# Editing a minibinder against a SET domain protein

The starting design is an 81-residue minibinder that lays two helices against a SET domain-containing protein from Alphaproteobacteria.

Target: MTAHEVGNQVENVMGWTIDVEFKPSGTHGIGAFARQNISAGSKVWVFDKGMKVGERRELLALSREELRFALHGGYLHHPSGKFVWYDDGMQYVNHAGGSGANIGIREWTPLEQDNCTALRDIAAGEELLEDYQFWSVLSLADDHWLRKIYMDHCPEHYDFLIEIETRRAAA

Starting binder: MTEEQKGEAVYNFLLVDIAKQMVEYVLKNPGASEEVIKNLIKPTEFLIKQVEKLAKSDDKEVKKEAKKKLKEIKKELKKLK

Predicted structure:
């Protein structure tokens, strides 16, 4: 690999600030894997104005397929009340609870500064894992409009989020 | 405490700092809606419960930090309500 190849990979990936690869995860599904060593505290992914942003009305205006894509991989930015989704591969980052996560947020406000950072040193080839629990739709009020959208349009992902929360509570 | 448990404790303490950032940001925004303020209540309540458990830890350093963080996050919840 040459220095030029590394630069091109970063340029073509919307929010990623590292070289990343998407391939089958050891546990199942597609995962995101570091292609370089990453020092603790380094940003690995940042909000980009090319990402999709919407509130209730914008989400409900999406086609069924687009809405389901957004709900599977996107998140509500709690301090702004805006839903964010993307197709840059961040939607493939898998969950690990608590200390199993190796990336997470250190600064979250305003939306334009939203980012994901390495919580510890990450070796090239290591899978990137984030703890979904604090940021998931289940952290919102029981009557929040986004919960109904998940239940109506992407119940399989909603049930998955309940499962990981239930497992964490039992531990 | 296992190393995994210590790592999880450290992460919960980081989340308290993030929650403080969020509350400060939202409340300084004169146009903040009731919905946006409400978005912060459940995560803050969740963190209080997590940190309360850590404040009863038999690990002396975790216990001390948890008591400090617990006071901080309870202040934040009060601001939201």
């Amino acid at each position: 690999m040459t220095a030029h190849e590394v630069g091109n990979q970063v340029e073509n990936v919307m929010g990623w600030t590292i070289d990343v690869e998407f391939k089958p995860s050891g546990t199942h599904g597609i995962g995101a894997f570091a292609r370089q060593n990453i020092s603790a505290g380094s940003k690995v992914w940042v909000f980009d104005k090319g990402m999709k942003v919407g509130e209730r009305r914008e989400l409900l205006a999406l086609s069924r397929e687009e809405l389901r894509f957004a709900l599977h991989g996107g998140y509500l930015h709690h301090p702004s009340g805006k839903f964010v989704w993307y197709d840059d591969g961040m939607q493939y980052v898998n969950h690990a609870g608590g200390s199993g996560a190796n990336i997470g947020i250190r600064e979250w406000t305003p939306l334009e500064q939203d980012n994901c950072t390495a919580l510890r040193d990450i070796a090239a080839g290591e899978e990137l894992l984030e703890d979904y629990q604090f940021w998931s739709v289940l952290s919102l009020a029981d009557d929040h409009w986004l919960r109904k959208i998940y239940m109506d349009h992407c119940p399989e992902h909603y049930d998955f989020l309940i499962e990981i929360e239930t497992r964490r509570a039992a531990a | 405490m296992t190393e995994e448990q210590k790592g999880e404790a450290v992460y919960n303490f980081l989340l308290v700092d993030i929650a403080k950032q969020m509350v400060e940001y939202v409340l300084k925004n004169p146009g903040a809606s009731e919905e946006v303020i409400k978005n912060l209540i459940k995560p803050t309540e969740f963190l209080i419960k997590q940190v309360e458990k850590l404040a009863k830890s038999d690990d002396k350093e975790v216990k001390k930090e948890a008591k400090k963080k617990l006071k901080e996050i309870k202040k934040e919840l009060k601001k939201l309500k």

On the binder's first helix, L15, I18 and M22 cover a hydrophobic patch formed by target P79, I105, W108, F134 and W135. The second helix runs past target H78, F134 and the stretch from S139 to W145. All structures and binding outcomes here are computed predictions, not measurements. Each variant is built on the best design so far, called the template.

1. I18F enlarges a residue touching target I105 and W135, while L47A trims one resting on target F134. Predicted affinity sinks far below the template's, and no reliable pose emerges. Crowding at 18 or lost packing at 47 could be responsible.

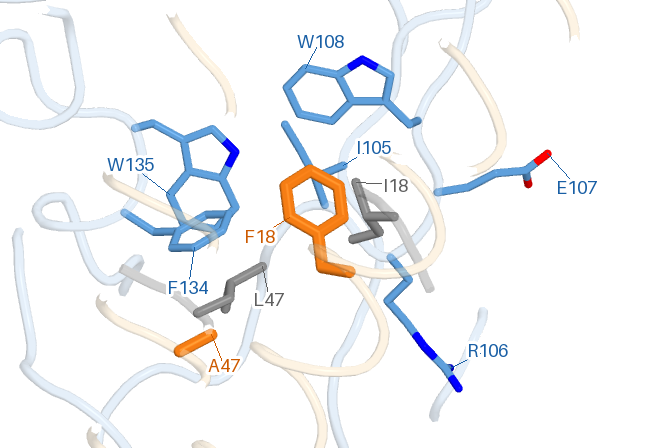
I18F and L47A near target I105, F134 and W135, with old side chains gray, new ones orange and target residues blue. Each close-up shows one of several predicted models, with close polar atoms joined by dashes; the text goes by what most predictions agree on, which may be fewer bonds.

2. E8D shortens a residue paired with target R168, N39D charges one hydrogen-bonded to target H144, and F46K replaces a ring lying on target F134. The computed result is a gain in affinity, and this becomes the template. D8 hydrogen-bonds to target S99, D39 keeps the histidine bond, and K46 forms a salt bridge with target E165. The new polar pairings may share the credit.

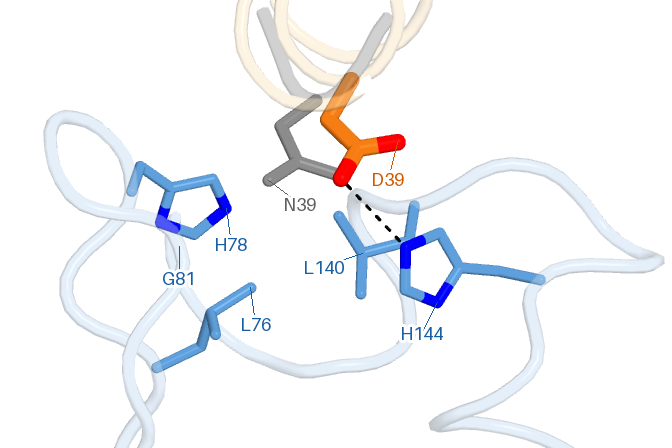
N39D beside target H78, L140 and H144.

3. Y11F removes a hydroxyl near target G98 and D131, Q21A trims a residue touching target E107, and A32K alters a loop position with no steady partner. Predicted affinity falls sharply. The binder cannot be placed with confidence, so lost polar groups at 11 or 21 are only a possible cause.

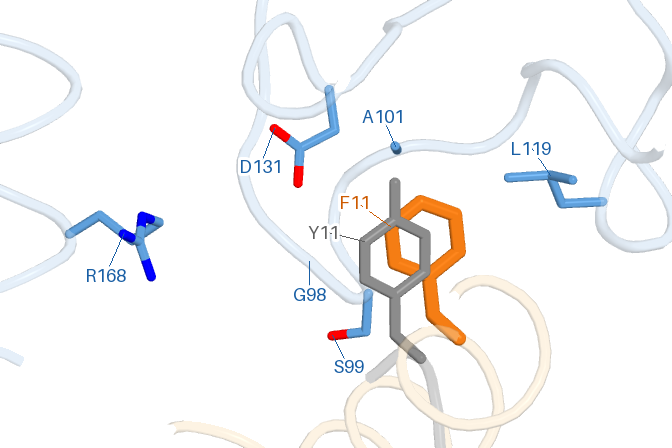
Y11F near target G98, L119 and D131.

4. E4K reverses a charge that grazes target S99. K42H replaces a lysine that bonds to target L140 and D142 but sits near the positive target R147. On this prediction, binding would be stronger, and both edits are kept. K4 remains peripheral, while H42 rests against target L140 and A141. Easing the repulsion may outweigh losing a salt bridge.

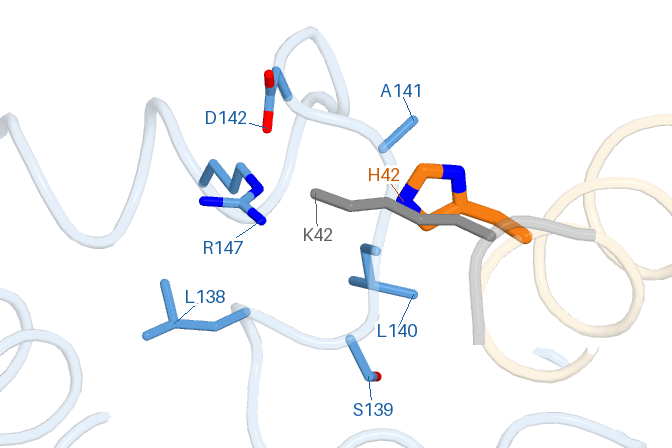
K42H among target L140, A141, D142 and R147.

5. Q21A shortens a residue skimming target R106 to W108, and D39L replaces the hydrogen-bond partner of target H144. Computationally, this variant binds far less favorably than the template, with no dependable pose. Both edits remove polar groups, but their effects cannot be separated.

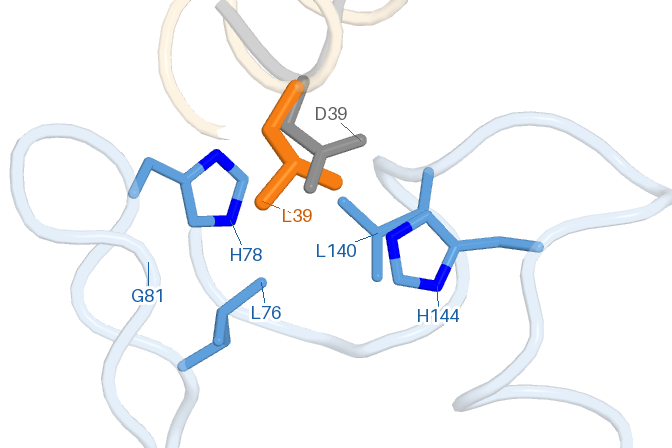
D39L laid onto the earlier design's pose, near target H78, L140 and H144.

6. N12D charges an unengaged position, and L14R replaces a leucine on target R106. I18V and M22G shrink residues that between them touch target P79, R106, W108, F134 and W135. Think of the set as a predicted upgrade, and as the new template. D12 forms a salt bridge with target R168, while R14 and G22 make only faint contact. V18 and binder L40 now meet target W108, suggesting that the smaller side chains let this ring settle differently.

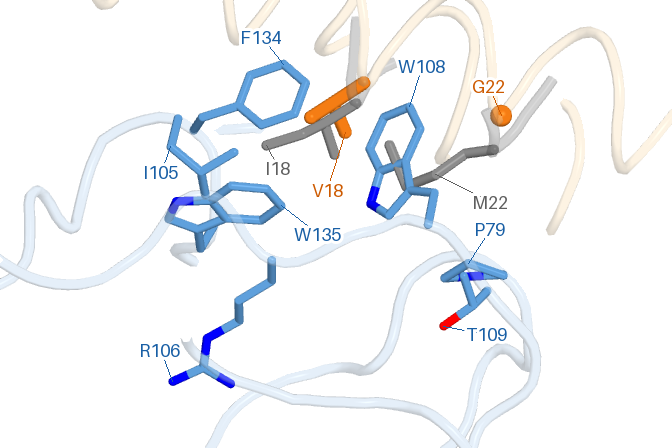
I18V and M22G near target P79, W108 and W135.

7. Y11I replaces a ring lying across target G98, I105, L119 and D131, and G22W adds bulk where glycine brushes target W108. Expected affinity drops far below the template's. W22 finds target H78, P79, E107 and W135, but I11 loses the tyrosine's contacts and binder D12 loses its salt bridge. Either edit could be dislodging the first helix.

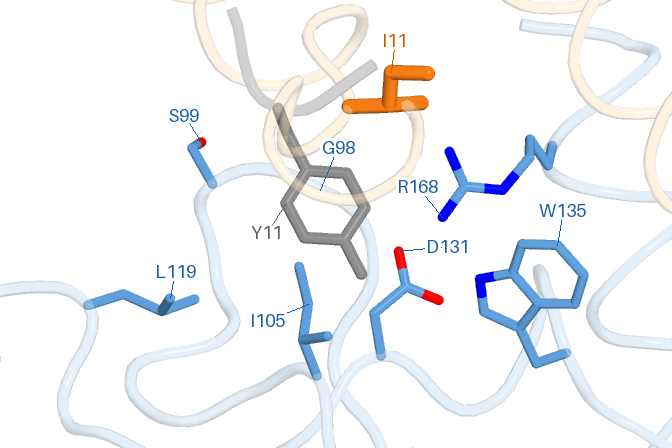
Y11I with target G98, I105, L119, D131 and R168.

8. D8E lengthens the partner of target S99, Q21T changes a residue grazing target E107 and W108, and H42E replaces a ring on target L140 and A141. The prediction is a loss in affinity. E8 keeps its hydrogen bonds and T21 gains one to the target W108 backbone. However, E42 leaves target L140, and binder Y11 leaves target I105 and L119, so thinner packing may be the cost.

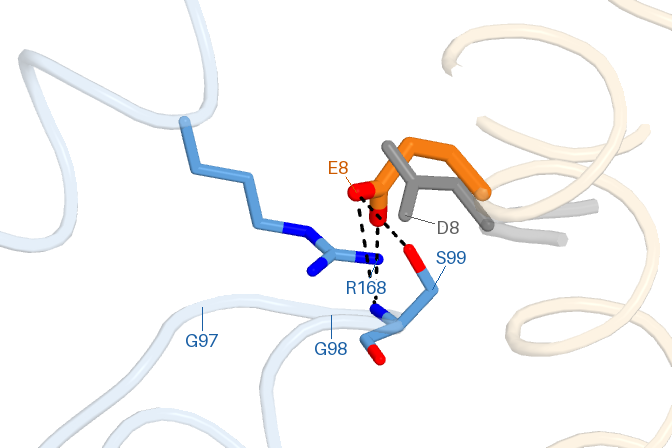
D8E beside target G98, S99 and R168.

9. G7Q adds a side chain near target S99, R14L changes a residue skimming target I105 and L119, and V18T alters one against target W108 and W135. Modelled affinity falls steeply, leaving no trustworthy pose. A hydroxyl in the hydrophobic patch or crowding at 7 might explain it.

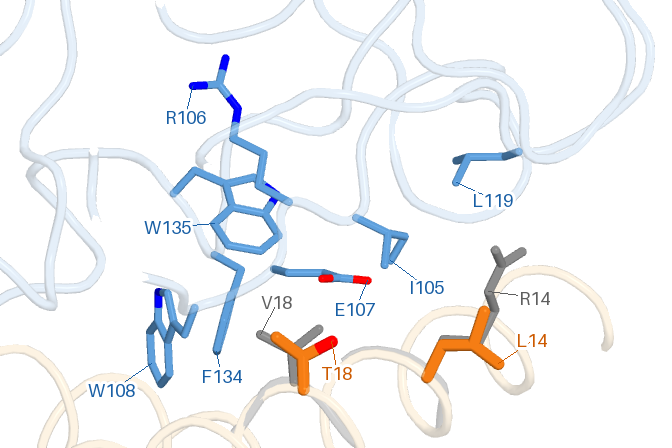
V18T and R14L laid onto the earlier design's pose, near target I105, W108, L119 and W135.

10. V36I enlarges a residue on target P79, and T44Y enlarges one just reaching target W108. On this prediction, binding would be weaker. I36 extends to target S80 and G81, while Y44 gains nothing. Binder Y11 and L15 lose target I105, hinting that bulk on the second helix unsettles the first.

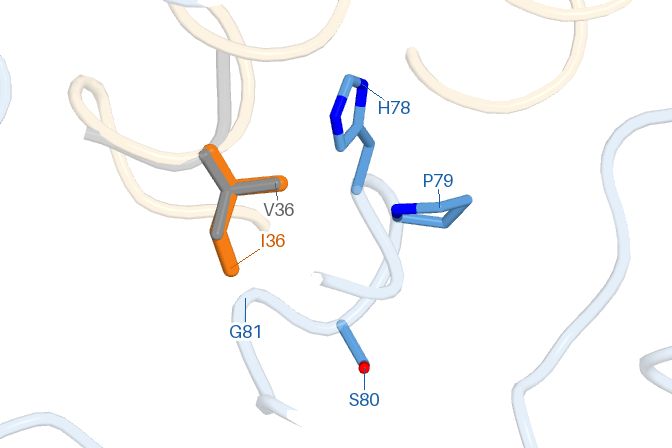
V36I beside target P79, S80 and G81.

11. L15M changes a residue nestled among target I105, F134 and W135, while A19Y and G22L enlarge two at the edge of target W108. Computationally, the variant binds comparably to the template, which stays. M15 and Y19 touch only target F134, and L22 reaches target H78, P79 and W108. Packing gained may offset packing lost.

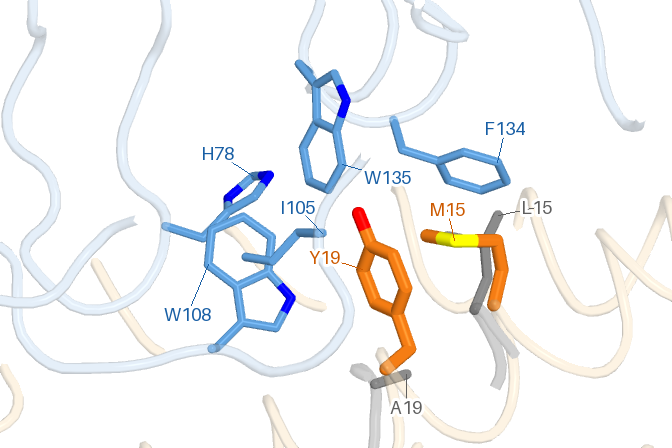
L15M and A19Y near target I105, W108, F134 and W135.

12. R14L changes a light contact with target I105 and L119, D39L removes the bond to target H144, and P43K replaces a proline against target W108, F134 and S139. Think of these as neutral for predicted binding, so none is kept. L14 stays marginal, L39 meets target H78, W108 and L140, and K43 hydrogen-bonds to target F134 and S139. Leucine at 39 is apparently tolerable in this company.

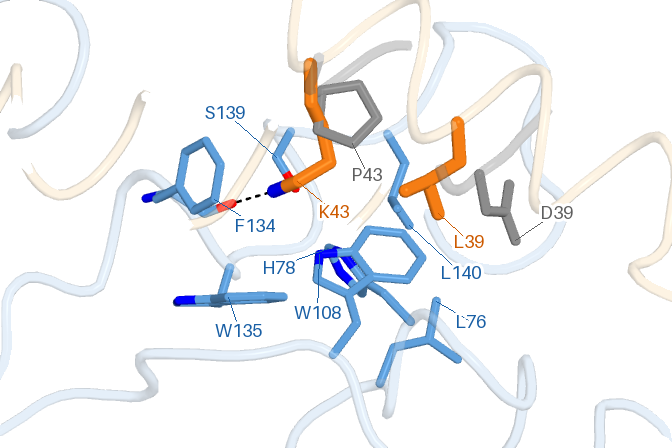
P43K and D39L among target H78, W108, F134, S139 and L140.

13. Y11I removes the ring spanning target G98, I105, L119 and D131, and L40T puts a polar group by target H78 and W108. K46R and Q50W replace the partners of target E165 and Q133, respectively. Predicted affinity lands far below the template's, without a credible pose. Y11I is again a suspect, though any of the four could contribute.

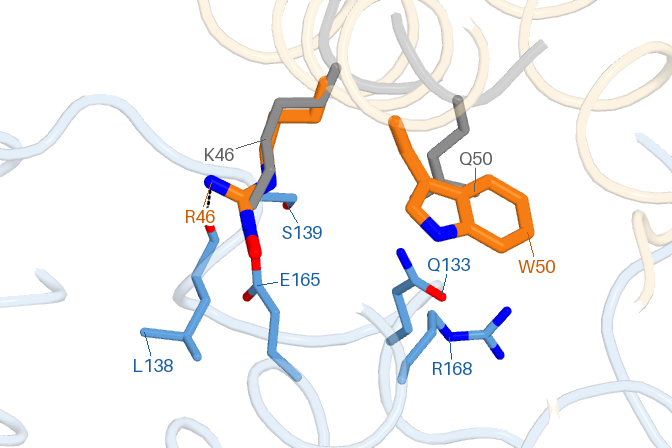
K46R and Q50W near target Q133, L138 and E165.

14. R14M removes a charge skirting target I105 and L119, and Y25R replaces a ring on target P79 and P110. The computed result is essentially no change in affinity, and the template stands. M14 meets target R106 and R25 meets target W108, which looks like an even trade of contacts.

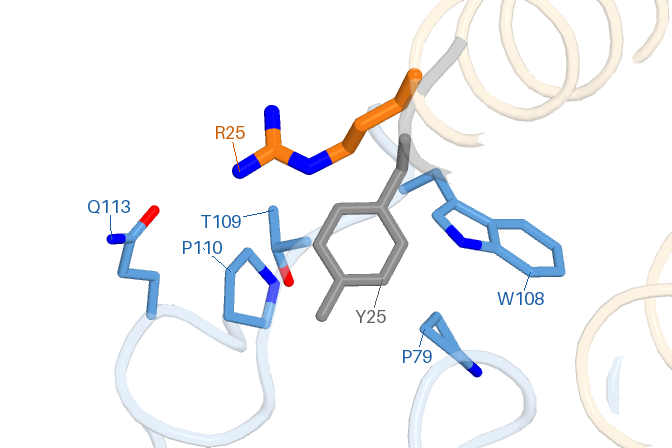
Y25R near target P79, W108 and P110.

15. Y11V shrinks the residue covering target G98, I105, L119 and D131, while Y25W enlarges the ring on target P79 and P110. Expected affinity falls a long way. W25 keeps target P79, but the pose shifts, V11 only grazes target R168, and binder D8 and D12 lose their polar links. This resembles variant 7 and suggests that the tyrosine seats this end of the helix.

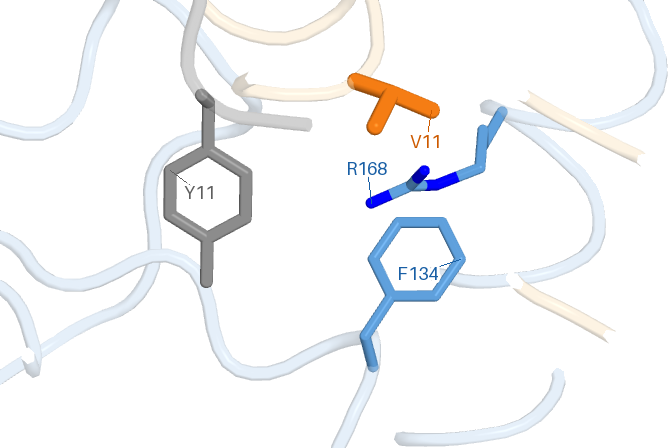
Y11V with target F134 and R168, the old binder laid onto the new pose.

16. Y25V shrinks the ring on target P79 and P110, and P43K replaces the proline against target W108, F134 and S139. On this prediction, binding would be stronger, and both edits join the template. V25 and binder V36 now touch target W108. K43 lies along target H78, F134, W135 and S139, hydrogen-bonding to the F134 backbone. Lysine plausibly suits this spot because its long stem can cover rings while its tip donates a bond, though neither edit is tested alone.

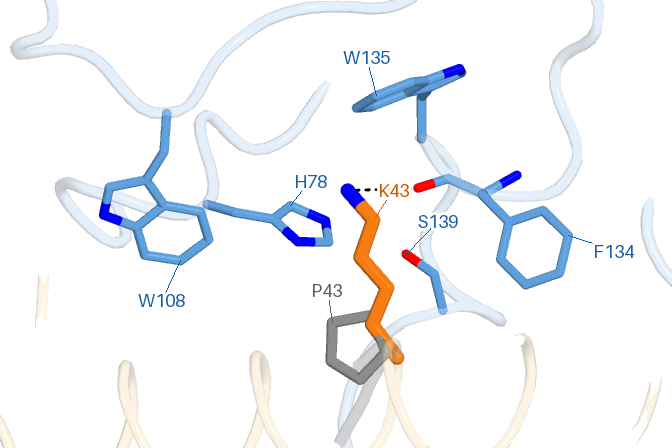
P43K among target H78, F134, W135 and S139.

17. Q5A and G7Y change residues that brush target A171 and S99, respectively. Y11I replaces the ring on target G98, I105, L119 and D131, and K38Q removes a salt bridge to target D143. Computationally, binding is far poorer than the template's, and the pose is unresolved. Losing the tyrosine fits the earlier pattern, although the other edits may add to the damage.

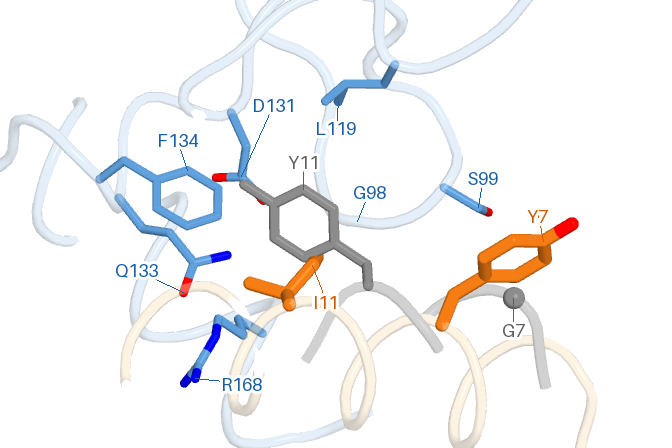
Y11I and G7Y near target G98, S99, L119 and D131.

The best design is variant 16, which has a confidently modelled interface and is predicted to bind far better than the start. It carries E4K, E8D, N12D, L14R, I18V, M22G, Y25V, N39D, K42H, P43K and F46K.

Final binder: MTEKQKGDAVYDFRLVDVAKQGVEVVLKNPGASEEVIKDLIHKTEKLIKQVEKLAKSDDKEVKKEAKKKLKEIKKELKKLK

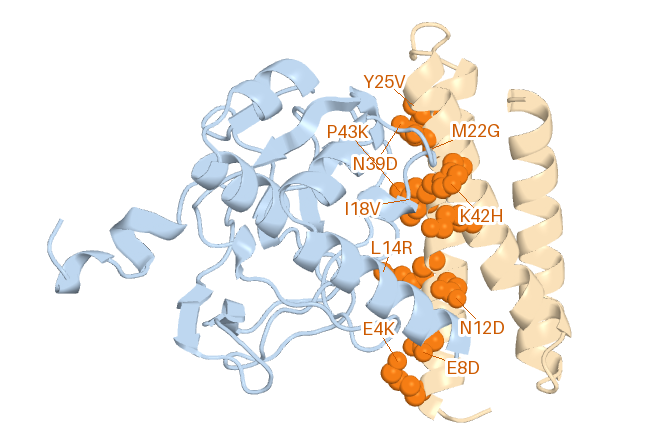
The final complex, with the target pale blue, the binder pale orange and side chains that differ from the start as orange spheres.

On the first helix, the predictions favor tyrosine at 11, spread across target G98, I105, L119 and D131. Aspartates at 8 and 12 flank it, pairing with target S99 and R168. Modest aliphatic side chains suit the hydrophobic patch: binder L15 and V18 meet target I105, while binder V25, V26, V36 and L40 gather around target W108, whose backbone bonds to binder Q21.

Along the second helix, they favor histidine at 42 against target L140 and A141, lysine at 43 along target F134 and W135, and lysines at 38 and 46 opposite target D143 and E165. Binder positions 14 and 25 appear more forgiving.

The clearest thing to avoid is replacing binder Y11, since every variant that does so is predicted to bind far worse, though always alongside other edits. With the same caveat, the predictions discourage alanine at 21, phenylalanine or threonine at 18, and large side chains at 7.